An antibody Fv against a bacterial DUF4031 domain-containing protein

The binder covers a patch of helices and adjoining loops on a bacterial DUF4031 domain-containing protein, where charged side chains lie beside hydrophobic ones. Nothing here is measured: both structures and outcomes come from a prediction model.

Target sequence: MAVYVDPIREHPPFHDGNTLWCHMIADTEEELHAMAERIGMRREWYQGDHYDLRPAGRELALAYGAQEMSMRAMARPIG

Starting Fv: VH: QVQLVQSGAEVKKPGSSVKVSCKASGGNFSLSQFSWVRQAPGQGLEWMGGIAVHADSANYAQKFQGRVTITADESTSTAYMELSSLRSEDTAVYYCARRAIRTGSGYEVDIWGQGTMVTVSS VL: DIQMTQSPSTLSASVGDRVTITCRASQSISNALAWYQQKPGKAPKLLIYKASTLESGVPSRFSGSGSGTEFTLTISSLQPDDFATYYCQQAYTRSSTFGGGTKVEIK

Structure prediction before any mutation:
């Protein structure tokens, strides 16, 4: 099982005004949803291929075994 | 070295509501996931619900769905549990507890508040 | 959802006895089982997680075993400090459940 997070970046504000987040992906959709649940994310926040994490969510994912990955590595070719 | 300190005992009438606070000190509050667990006199432990603070994401035991609201306030490092439409069988000690944060852990809790006695009587 | 059946509900023992407490889950929870100790008027204290891993500071006379649906807590040689009520908890899902408890009393 491998779950990955990229660095926190500043982005244009979301609906809630949050400007700081990263992306979380995984080798399988099943692994991704398992980690999301583990850190308390709701399933409806799934973006079709990732979850968006605030800084504290990123720290929790890392504490539960997620691996760091660069933004370039996240934008991978078709798999 | 996280510590959880809960609000004091309460005596409530049937039909009213109670809101119990759980102030956390030490650690990073935003990383915390809290559970609320109650224990009626002479009875076992009953999970009521929990919250992941960073996500503002609460979930509830089916038995309490619609009567319980769990929240957290990051500015005061305090979690809350509010139980409405109280009845005599809600008389219990109410605990907050923090989920262990470590690689490979499940949903066990490693730090407990001291408990808050809530008595519901006329 | 996942029911936890704990036995016995009460157990009388003497200092030095070996004590075994059993917990059964209604469906497999892998090794996601925790044990807690609670003394009168006090909050529960985590003893064991992942079925067999001792929490820091817990005496080695406590041990846990099992996986799937059947789990045990063993106290190898009961001490005066061990008279308490013990609870298992399935820690497999976010909506956790506890066993009914086992009160360990002095014989």
């Amino acid at each position: 099982m491998a779950v990955y997070v990229d660095p926190i970046r500043e982005h244009p504000p979301f609906h809630d005004g949050n400007t700081l987040w990263c992306h979380m992906i995984a080798d399988t959709e099943e692994e991704l949803h398992a980690m999301a649940e583990r850190i308390g994310m709701r399933r409806e926040w799934y973006q079709g291929d990732h979850y968006d994490l605030r800084p504290a969510g990123r720290e929790l994912a890392l504490a539960y075994g997620a691996q760091e990955m660069s933004m370039r590595a996240m934008a991978r070719p078709i798999g | 070295q996280v510590q959880l300190v809960q609000s004091g005992a309460e005596v409530k009438k049937p039909g009213s509501s109670v809101k119990v606070s759980c102030k956390a000190s030490g650690g990073n509050f935003s990383l915390s996931q809290f559970s609320w667990v109650r224990q009626a006199p002479g009875q076992g432990l009953e999970w009521m619900g929990g919250i992941a603070v960073h996500a503002d994401s609460a979930n509830y035991a089916q038995k309490f769905q619609g009567r319980v609201t769990i929240t957290a306030d990051e500015s005061t490092s305090t979690a809350y549990m509010e139980l409405s439409s109280l009845r005599s069988e809600d008389t219990a000690v109410y605990y907050c507890a923090r989920r262990a944060i470590r690689t490979g852990s499940g949903y066990e809790v490693d730090i407990w508040g001291q408990g808050t006695m809530v008595t519901v009587s006329s | 959802d996942i029911q936890m059946t704990q036995s016995p509900s009460t157990l009388s023992a003497s200092v030095g006895d070996r004590v075994t407490i059993t917990c059964r889950a209604s469906q497999s929870i892998s090794n996601a089982l925790a044990w807690y100790q609670q003394k009168p008027g006090k909050a529960p204290k985590l003893l064991i997680y992942k079925a067999s891993t001792l929490e820091s500071g817990v005496p080695s006379r406590f041990s846990g075993s099992g996986s799937g649906t059947e789990f045990t807590l063993t106290i190898s040689s009961l001490q005066p400090d061990d008279f308490a009520t013990y609870y298992c908890q399935q820690a497999y899902t976010r909506s956790s459940t506890f066993g009914g408890g086992t009160k360990v009393e002095i014989k």

H: and L: mark the binder's heavy and light chains, each numbered sequentially, and residues without a prefix belong to the target. Each mutant is made from the current lead, initially the starting Fv, and compared with it.

Problem: What does H:L31W + H:R99G, in CDR-H1 and CDR-H3, do?

Solution: The pair is predicted to impair binding. H:L31 rests against A56 and L60, while H:R99 lies on Y64 and hydrogen-bonds to the R38 backbone, near that residue's like charge. The mutant has no reliable pose. Tryptophan may crowd the site or glycine loosen the loop, but their effects cannot be separated.

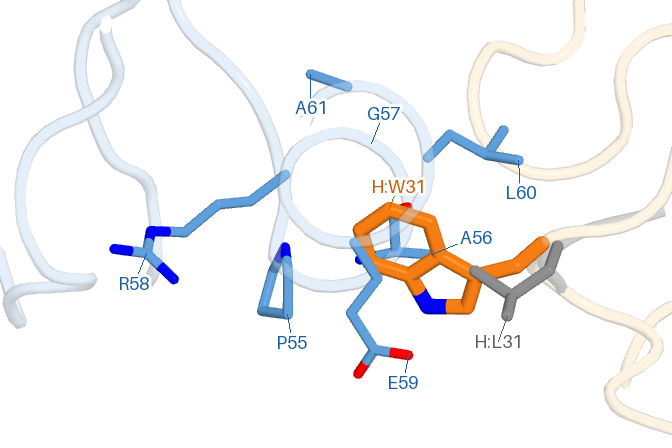
H:L31W overlaid on the earlier pose near A56 and L60, with the old side chain gray, the new one orange and target residues blue. Dashes in these pictures mark polar contacts in a single prediction; the text counts only contacts that most of the models share.

Problem: How does H:S57I fare in CDR-H2?

Solution: It is far less likely to bind, by the model. Serine donates a hydrogen bond to the G40 backbone. Isoleucine has no hydroxyl and adds branched bulk, which may be why the model cannot place this mutant with confidence.

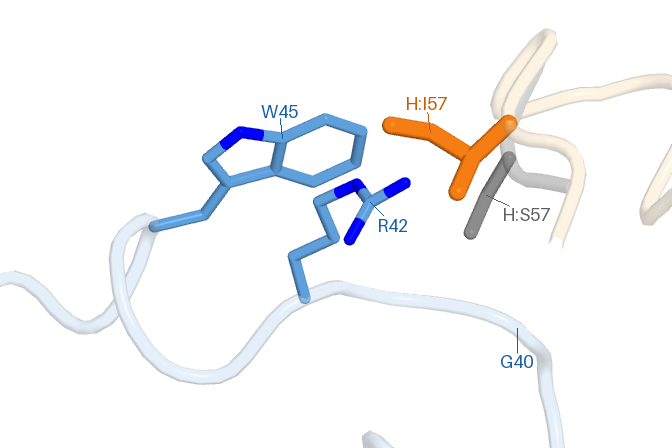
H:S57I beside G40, R42 and W45.

Problem: What about L:R94V, in CDR-L3?

Solution: It comes out far ahead in the prediction and becomes the current lead. Arginine lies against G40, whereas valine only grazes E37, and H:A52 also loses contact with G40. These contacts do not explain the gain. Shedding a positive charge from a surface facing R38 and R42 might.

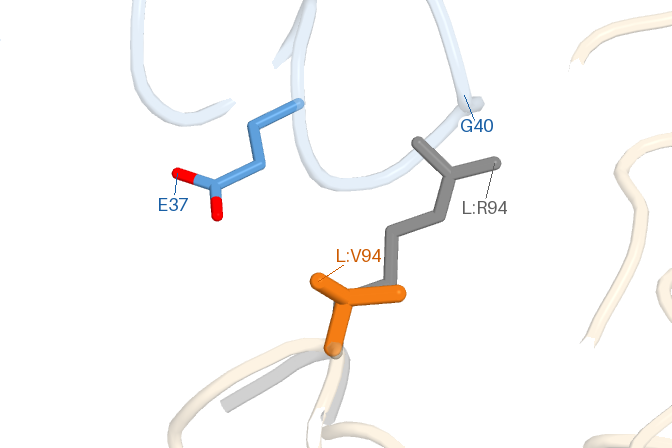
L:R94V with E37 and G40.

Problem: Does H:S30L, in CDR-H1, make a difference?

Solution: The prediction is essentially unchanged, and the current lead stays. Leucine settles against A56, which serine only brushes, but this extra hydrophobic contact seems to count for little.

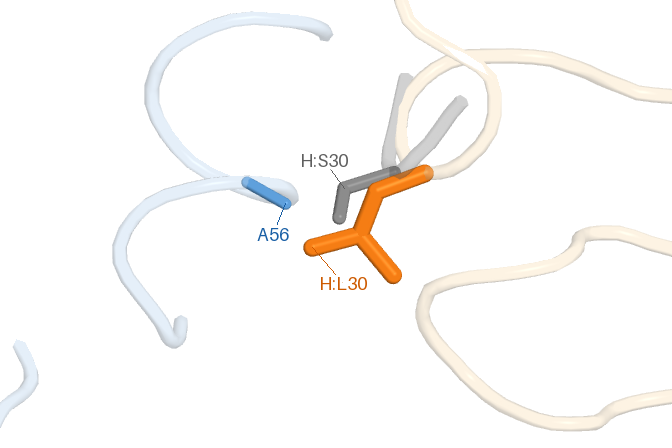
H:S30L next to A56.

Problem: What follows from H:T103P in CDR-H3?

Solution: It is predicted to be harmless, with no gain, so threonine is kept. H:T103 hydrogen-bonds to the A63 backbone through both its main chain and its hydroxyl. Proline can donate neither bond and only skims A63 and Y64, suggesting that these bonds are dispensable.

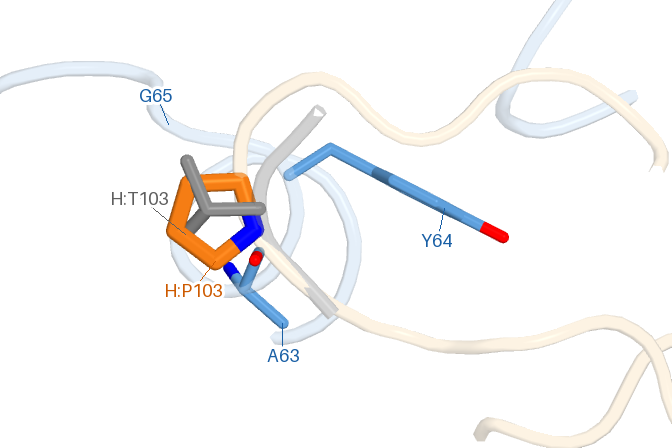
H:T103P near A63, Y64 and G65.

Problem: How does H:L31N + H:Y107M, in CDR-H1 and CDR-H3, compare?

Solution: This mutant comes out behind in the prediction. Asparagine trades leucine's packing on A56, E59 and L60 for a hydrogen bond to E59. Methionine finds no stable contact where tyrosine covers R38 and bonds to the E37 backbone. L:V94 gains contact with E37, but H:S57 leaves R42 and the H:T103 hydroxyl releases A63. Lost packing at either substituted position could be responsible.

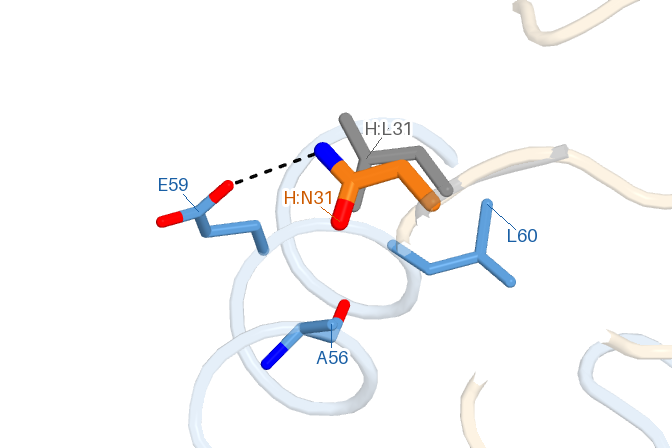
H:L31N with A56, E59 and L60.

Problem: What is the effect of H:R99L + H:S105A, both in CDR-H3?

Solution: The pair is predicted to improve binding, and both substitutions enter the current lead. Leucine gives up arginine's hydrogen bonds to Y64 and the R38 backbone, keeping only a light touch on Y64. Alanine packs against Y64 and makes a main-chain hydrogen bond to R38, where serine merely grazes both. H:A52 regains G40, while H:S57 loses R42. Less repulsion from R38 and a closer fit at H:105 are both plausible, but neither substitution is tested alone.

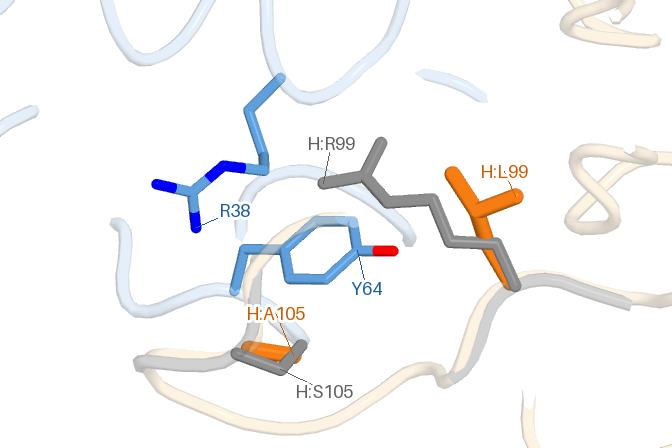
H:R99L + H:S105A beside R38 and Y64.

Problem: Where does H:Q33Y + H:H54I, in CDR-H1 and CDR-H2, leave the design?

Solution: It falls far behind in the prediction. H:Q33 hydrogen-bonds to Y64 and the R38 backbone and rests on I39 and L60. H:H54 bonds to the I39 backbone and fits against I39, A56 and G57. No dependable pose emerges for the mutant. Tyrosine may be too large, and isoleucine's side chain cannot hydrogen-bond, so either could disrupt this network.

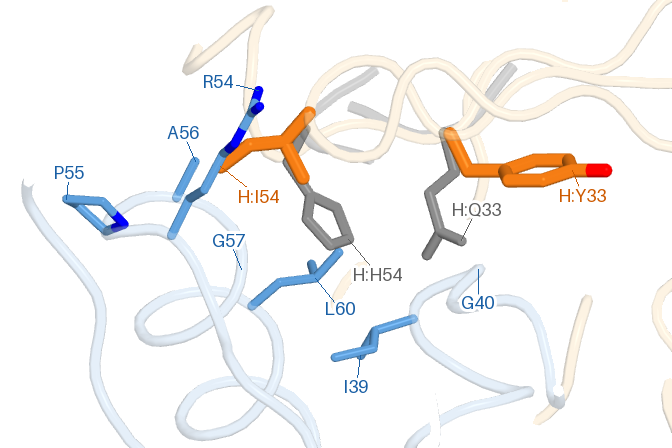
H:Q33Y + H:H54I overlaid on the earlier pose near I39, A56, G57 and L60.

Problem: What happens with H:R102Y + H:G104S in CDR-H3?

Solution: The model rates the pair as much less likely to bind and leaves its placement uncertain. H:R102 only brushes A63 and Y64, and H:G104 is just as loose against R38 and Y64, so direct contacts explain little. The loop may need a backbone shape that glycine permits, though the tyrosine could also be the cause.

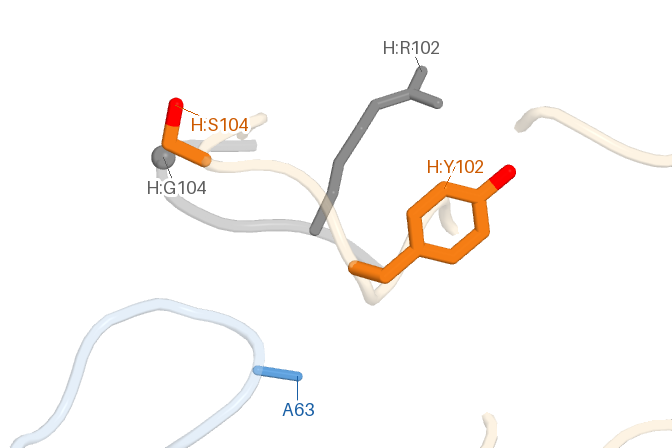
H:R102Y + H:G104S overlaid on the earlier pose near A63.

Problem: What does H:H54Y do in CDR-H2?

Solution: It is predicted to be harmful. Like histidine, tyrosine bonds to the I39 backbone and contacts A56 and G57, but its packing shifts from I39 to L60. H:Q33 loses its packing on I39 and L60, and H:A52 leaves G40. The larger ring probably displaces its neighbors.

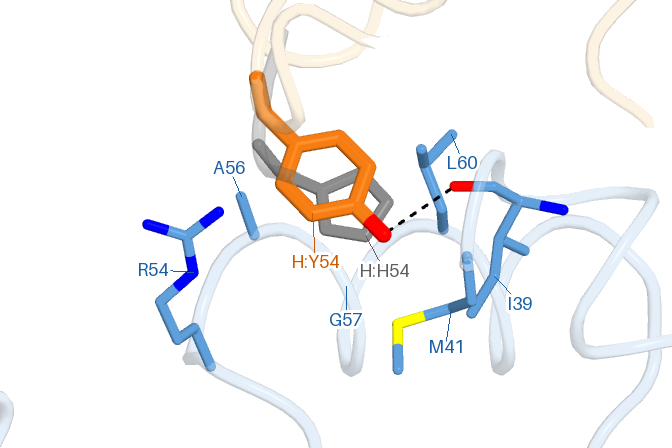
H:H54Y among I39, A56, G57 and L60.

Problem: And H:H54R, at the same position?

Solution: Binding is predicted to be severely impaired. Histidine's compact fit against I39, A56 and G57 gives way to an uncertain pose. A long, charged side chain likely suits this largely nonpolar spot poorly.

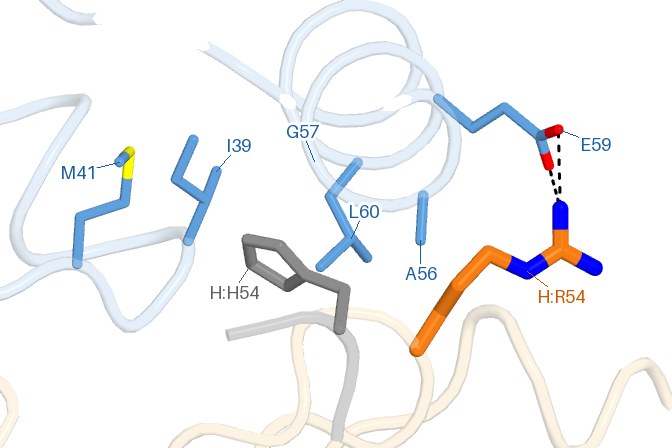
H:H54R among I39, A56, G57 and L60.

Problem: How does H:Y107F fare in CDR-H3?

Solution: It is more likely to bind, by the model, and becomes the current lead. Tyrosine at this stage packs only on R38, while phenylalanine covers E37 too. H:S57 returns to R42, and main-chain hydrogen bonds form from H:A58 to R42 and between H:G104 and Y64, although the H:T103 hydroxyl lets go of A63. Dropping the ring's hydroxyl may let the loops seat better.

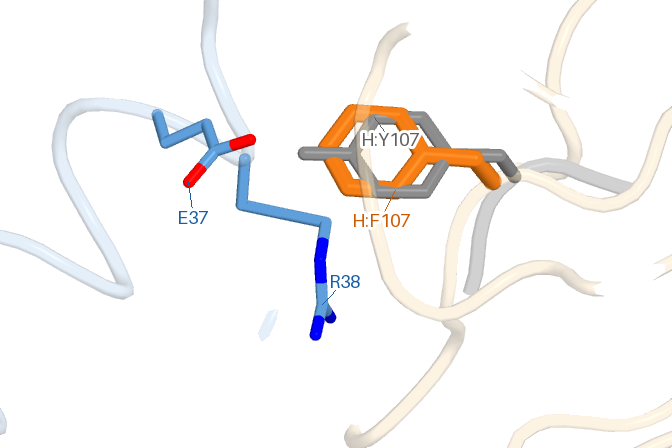
H:Y107F with E37 and R38.

Problem: What about H:F107E, at that same site?

Solution: The model predicts that it greatly impairs binding. Glutamate forms a salt bridge with R38 but forfeits the ring's packing on E37 and R38. The charge pair apparently cannot replace that broad contact, and nearby E37 may repel the new acid.

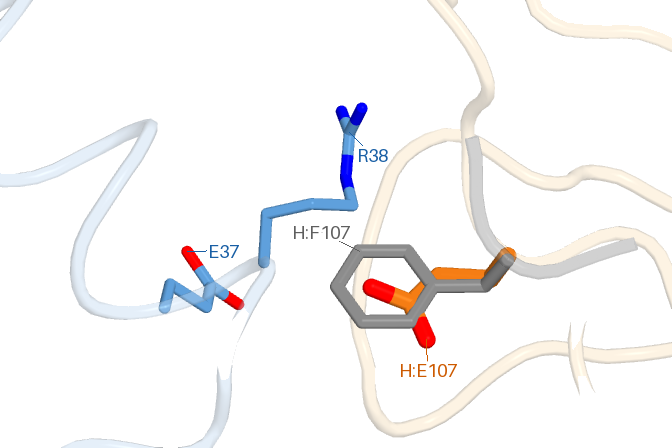
H:F107E with E37 and R38.

Problem: Does L:S96P, in CDR-L3, alter the outlook?

Solution: It comes out about level in the prediction and is not carried forward. Neither serine nor proline holds a lasting contact with the target. L:V94 loses its main-chain hydrogen bond to E37, at no evident cost.

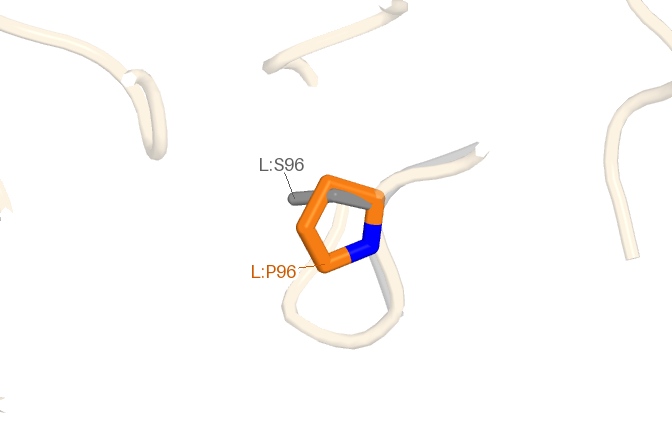
L:S96P, with no target residue close enough to draw.

Problem: What comes of H:A55V in CDR-H2?

Solution: The substitution is predicted to be neutral, so alanine stays. Both small hydrophobic residues lie against W45. H:S57 loses its bond to the G40 backbone, which suggests that this bond alone does not account for the H:S57I result.

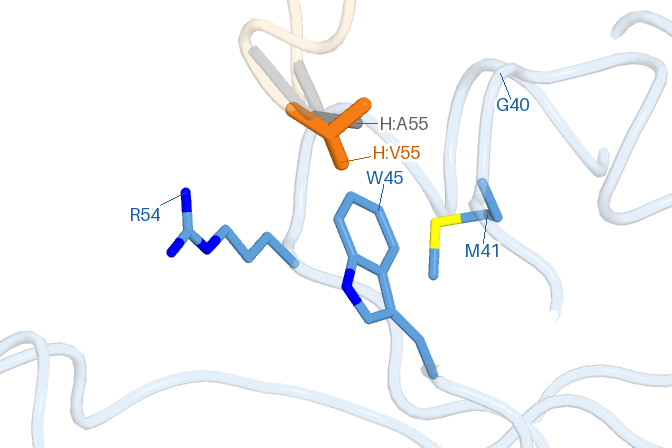
H:A55V near G40, M41, W45 and R54.

Problem: How does H:G106H compare, in CDR-H3?

Solution: It is about as likely to bind, by the model, and glycine is retained. Each residue only skims R38, so the added ring presumably has room but little to engage.

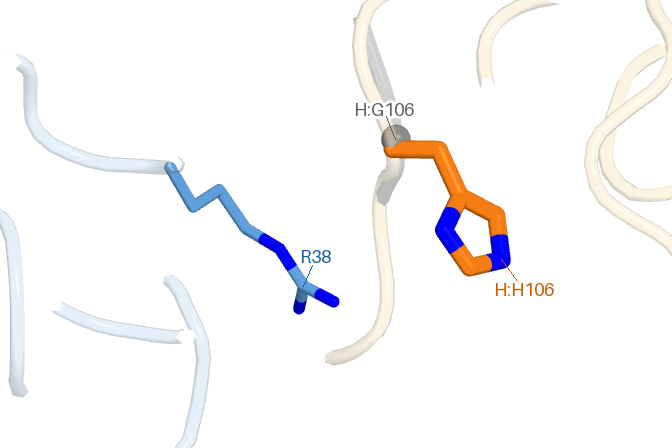
H:G106H beside R38.

Problem: What does H:A105D do in CDR-H3?

Solution: It is predicted to be very harmful. Aspartate keeps the main-chain hydrogen bond to R38 but loses alanine's packing on Y64, which H:I101 now contacts. No salt bridge with R38 appears, so the acid may be shielded from water without a charge partner.

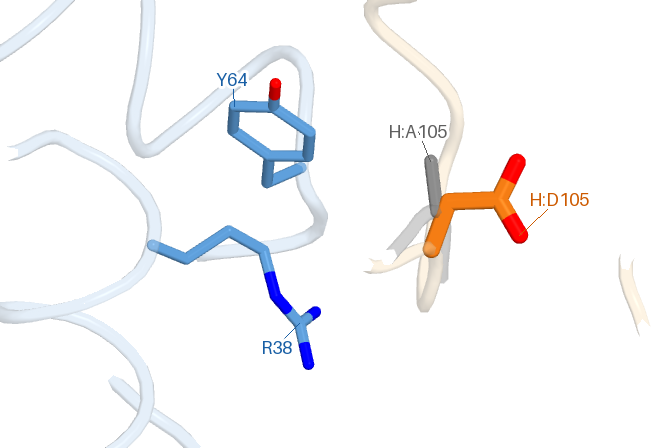
H:A105D with R38 and Y64.

The best design overall carries H:R99L + H:S105A + H:Y107F + L:R94V. It comes out far ahead of the starting Fv in the prediction, with a confidently modelled interface.

Final Fv: VH: QVQLVQSGAEVKKPGSSVKVSCKASGGNFSLSQFSWVRQAPGQGLEWMGGIAVHADSANYAQKFQGRVTITADESTSTAYMELSSLRSEDTAVYYCARLAIRTGAGFEVDIWGQGTMVTVSS VL: DIQMTQSPSTLSASVGDRVTITCRASQSISNALAWYQQKPGKAPKLLIYKASTLESGVPSRFSGSGSGTEFTLTISSLQPDDFATYYCQQAYTVSSTFGGGTKVEIK

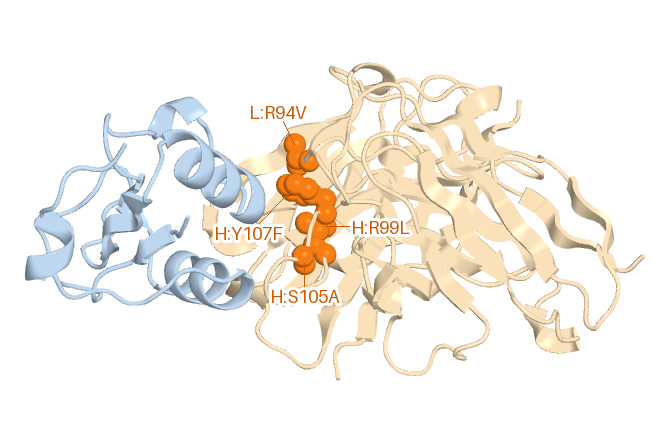
The final complex, with the target pale blue, the binder pale orange and side chains that differ from the start as orange spheres.

On this target, the predictions favor compact polar side chains that reach the backbone from R38 to G40: glutamine at H:33, histidine at H:54 and serine at H:57. Histidine is preferred to tyrosine or arginine, and serine to isoleucine, while the evidence for glutamine comes from its contacts and a double mutant. Around these, the favored design places nonpolar residues: H:L31 and H:I101 on L60, alanine or valine at H:55 on W45, a small alanine at H:105 on Y64, and a phenylalanine ring at H:107 across E37 and R38. Main-chain hydrogen bonds, mostly from CDR-H3, tie the binder to R38, R42, A63 and Y64.

The predictions also favor valine over arginine at L:94, and leucine at H:99 in the company of H:A105. They argue against acids at H:105 or H:107, despite the nearby R38, against extra bulk at H:54 or H:57, and against changing H:R102 and H:G104 together to tyrosine and serine. The substitutions tried at H:30, H:103, H:106 and L:96 make little predicted difference.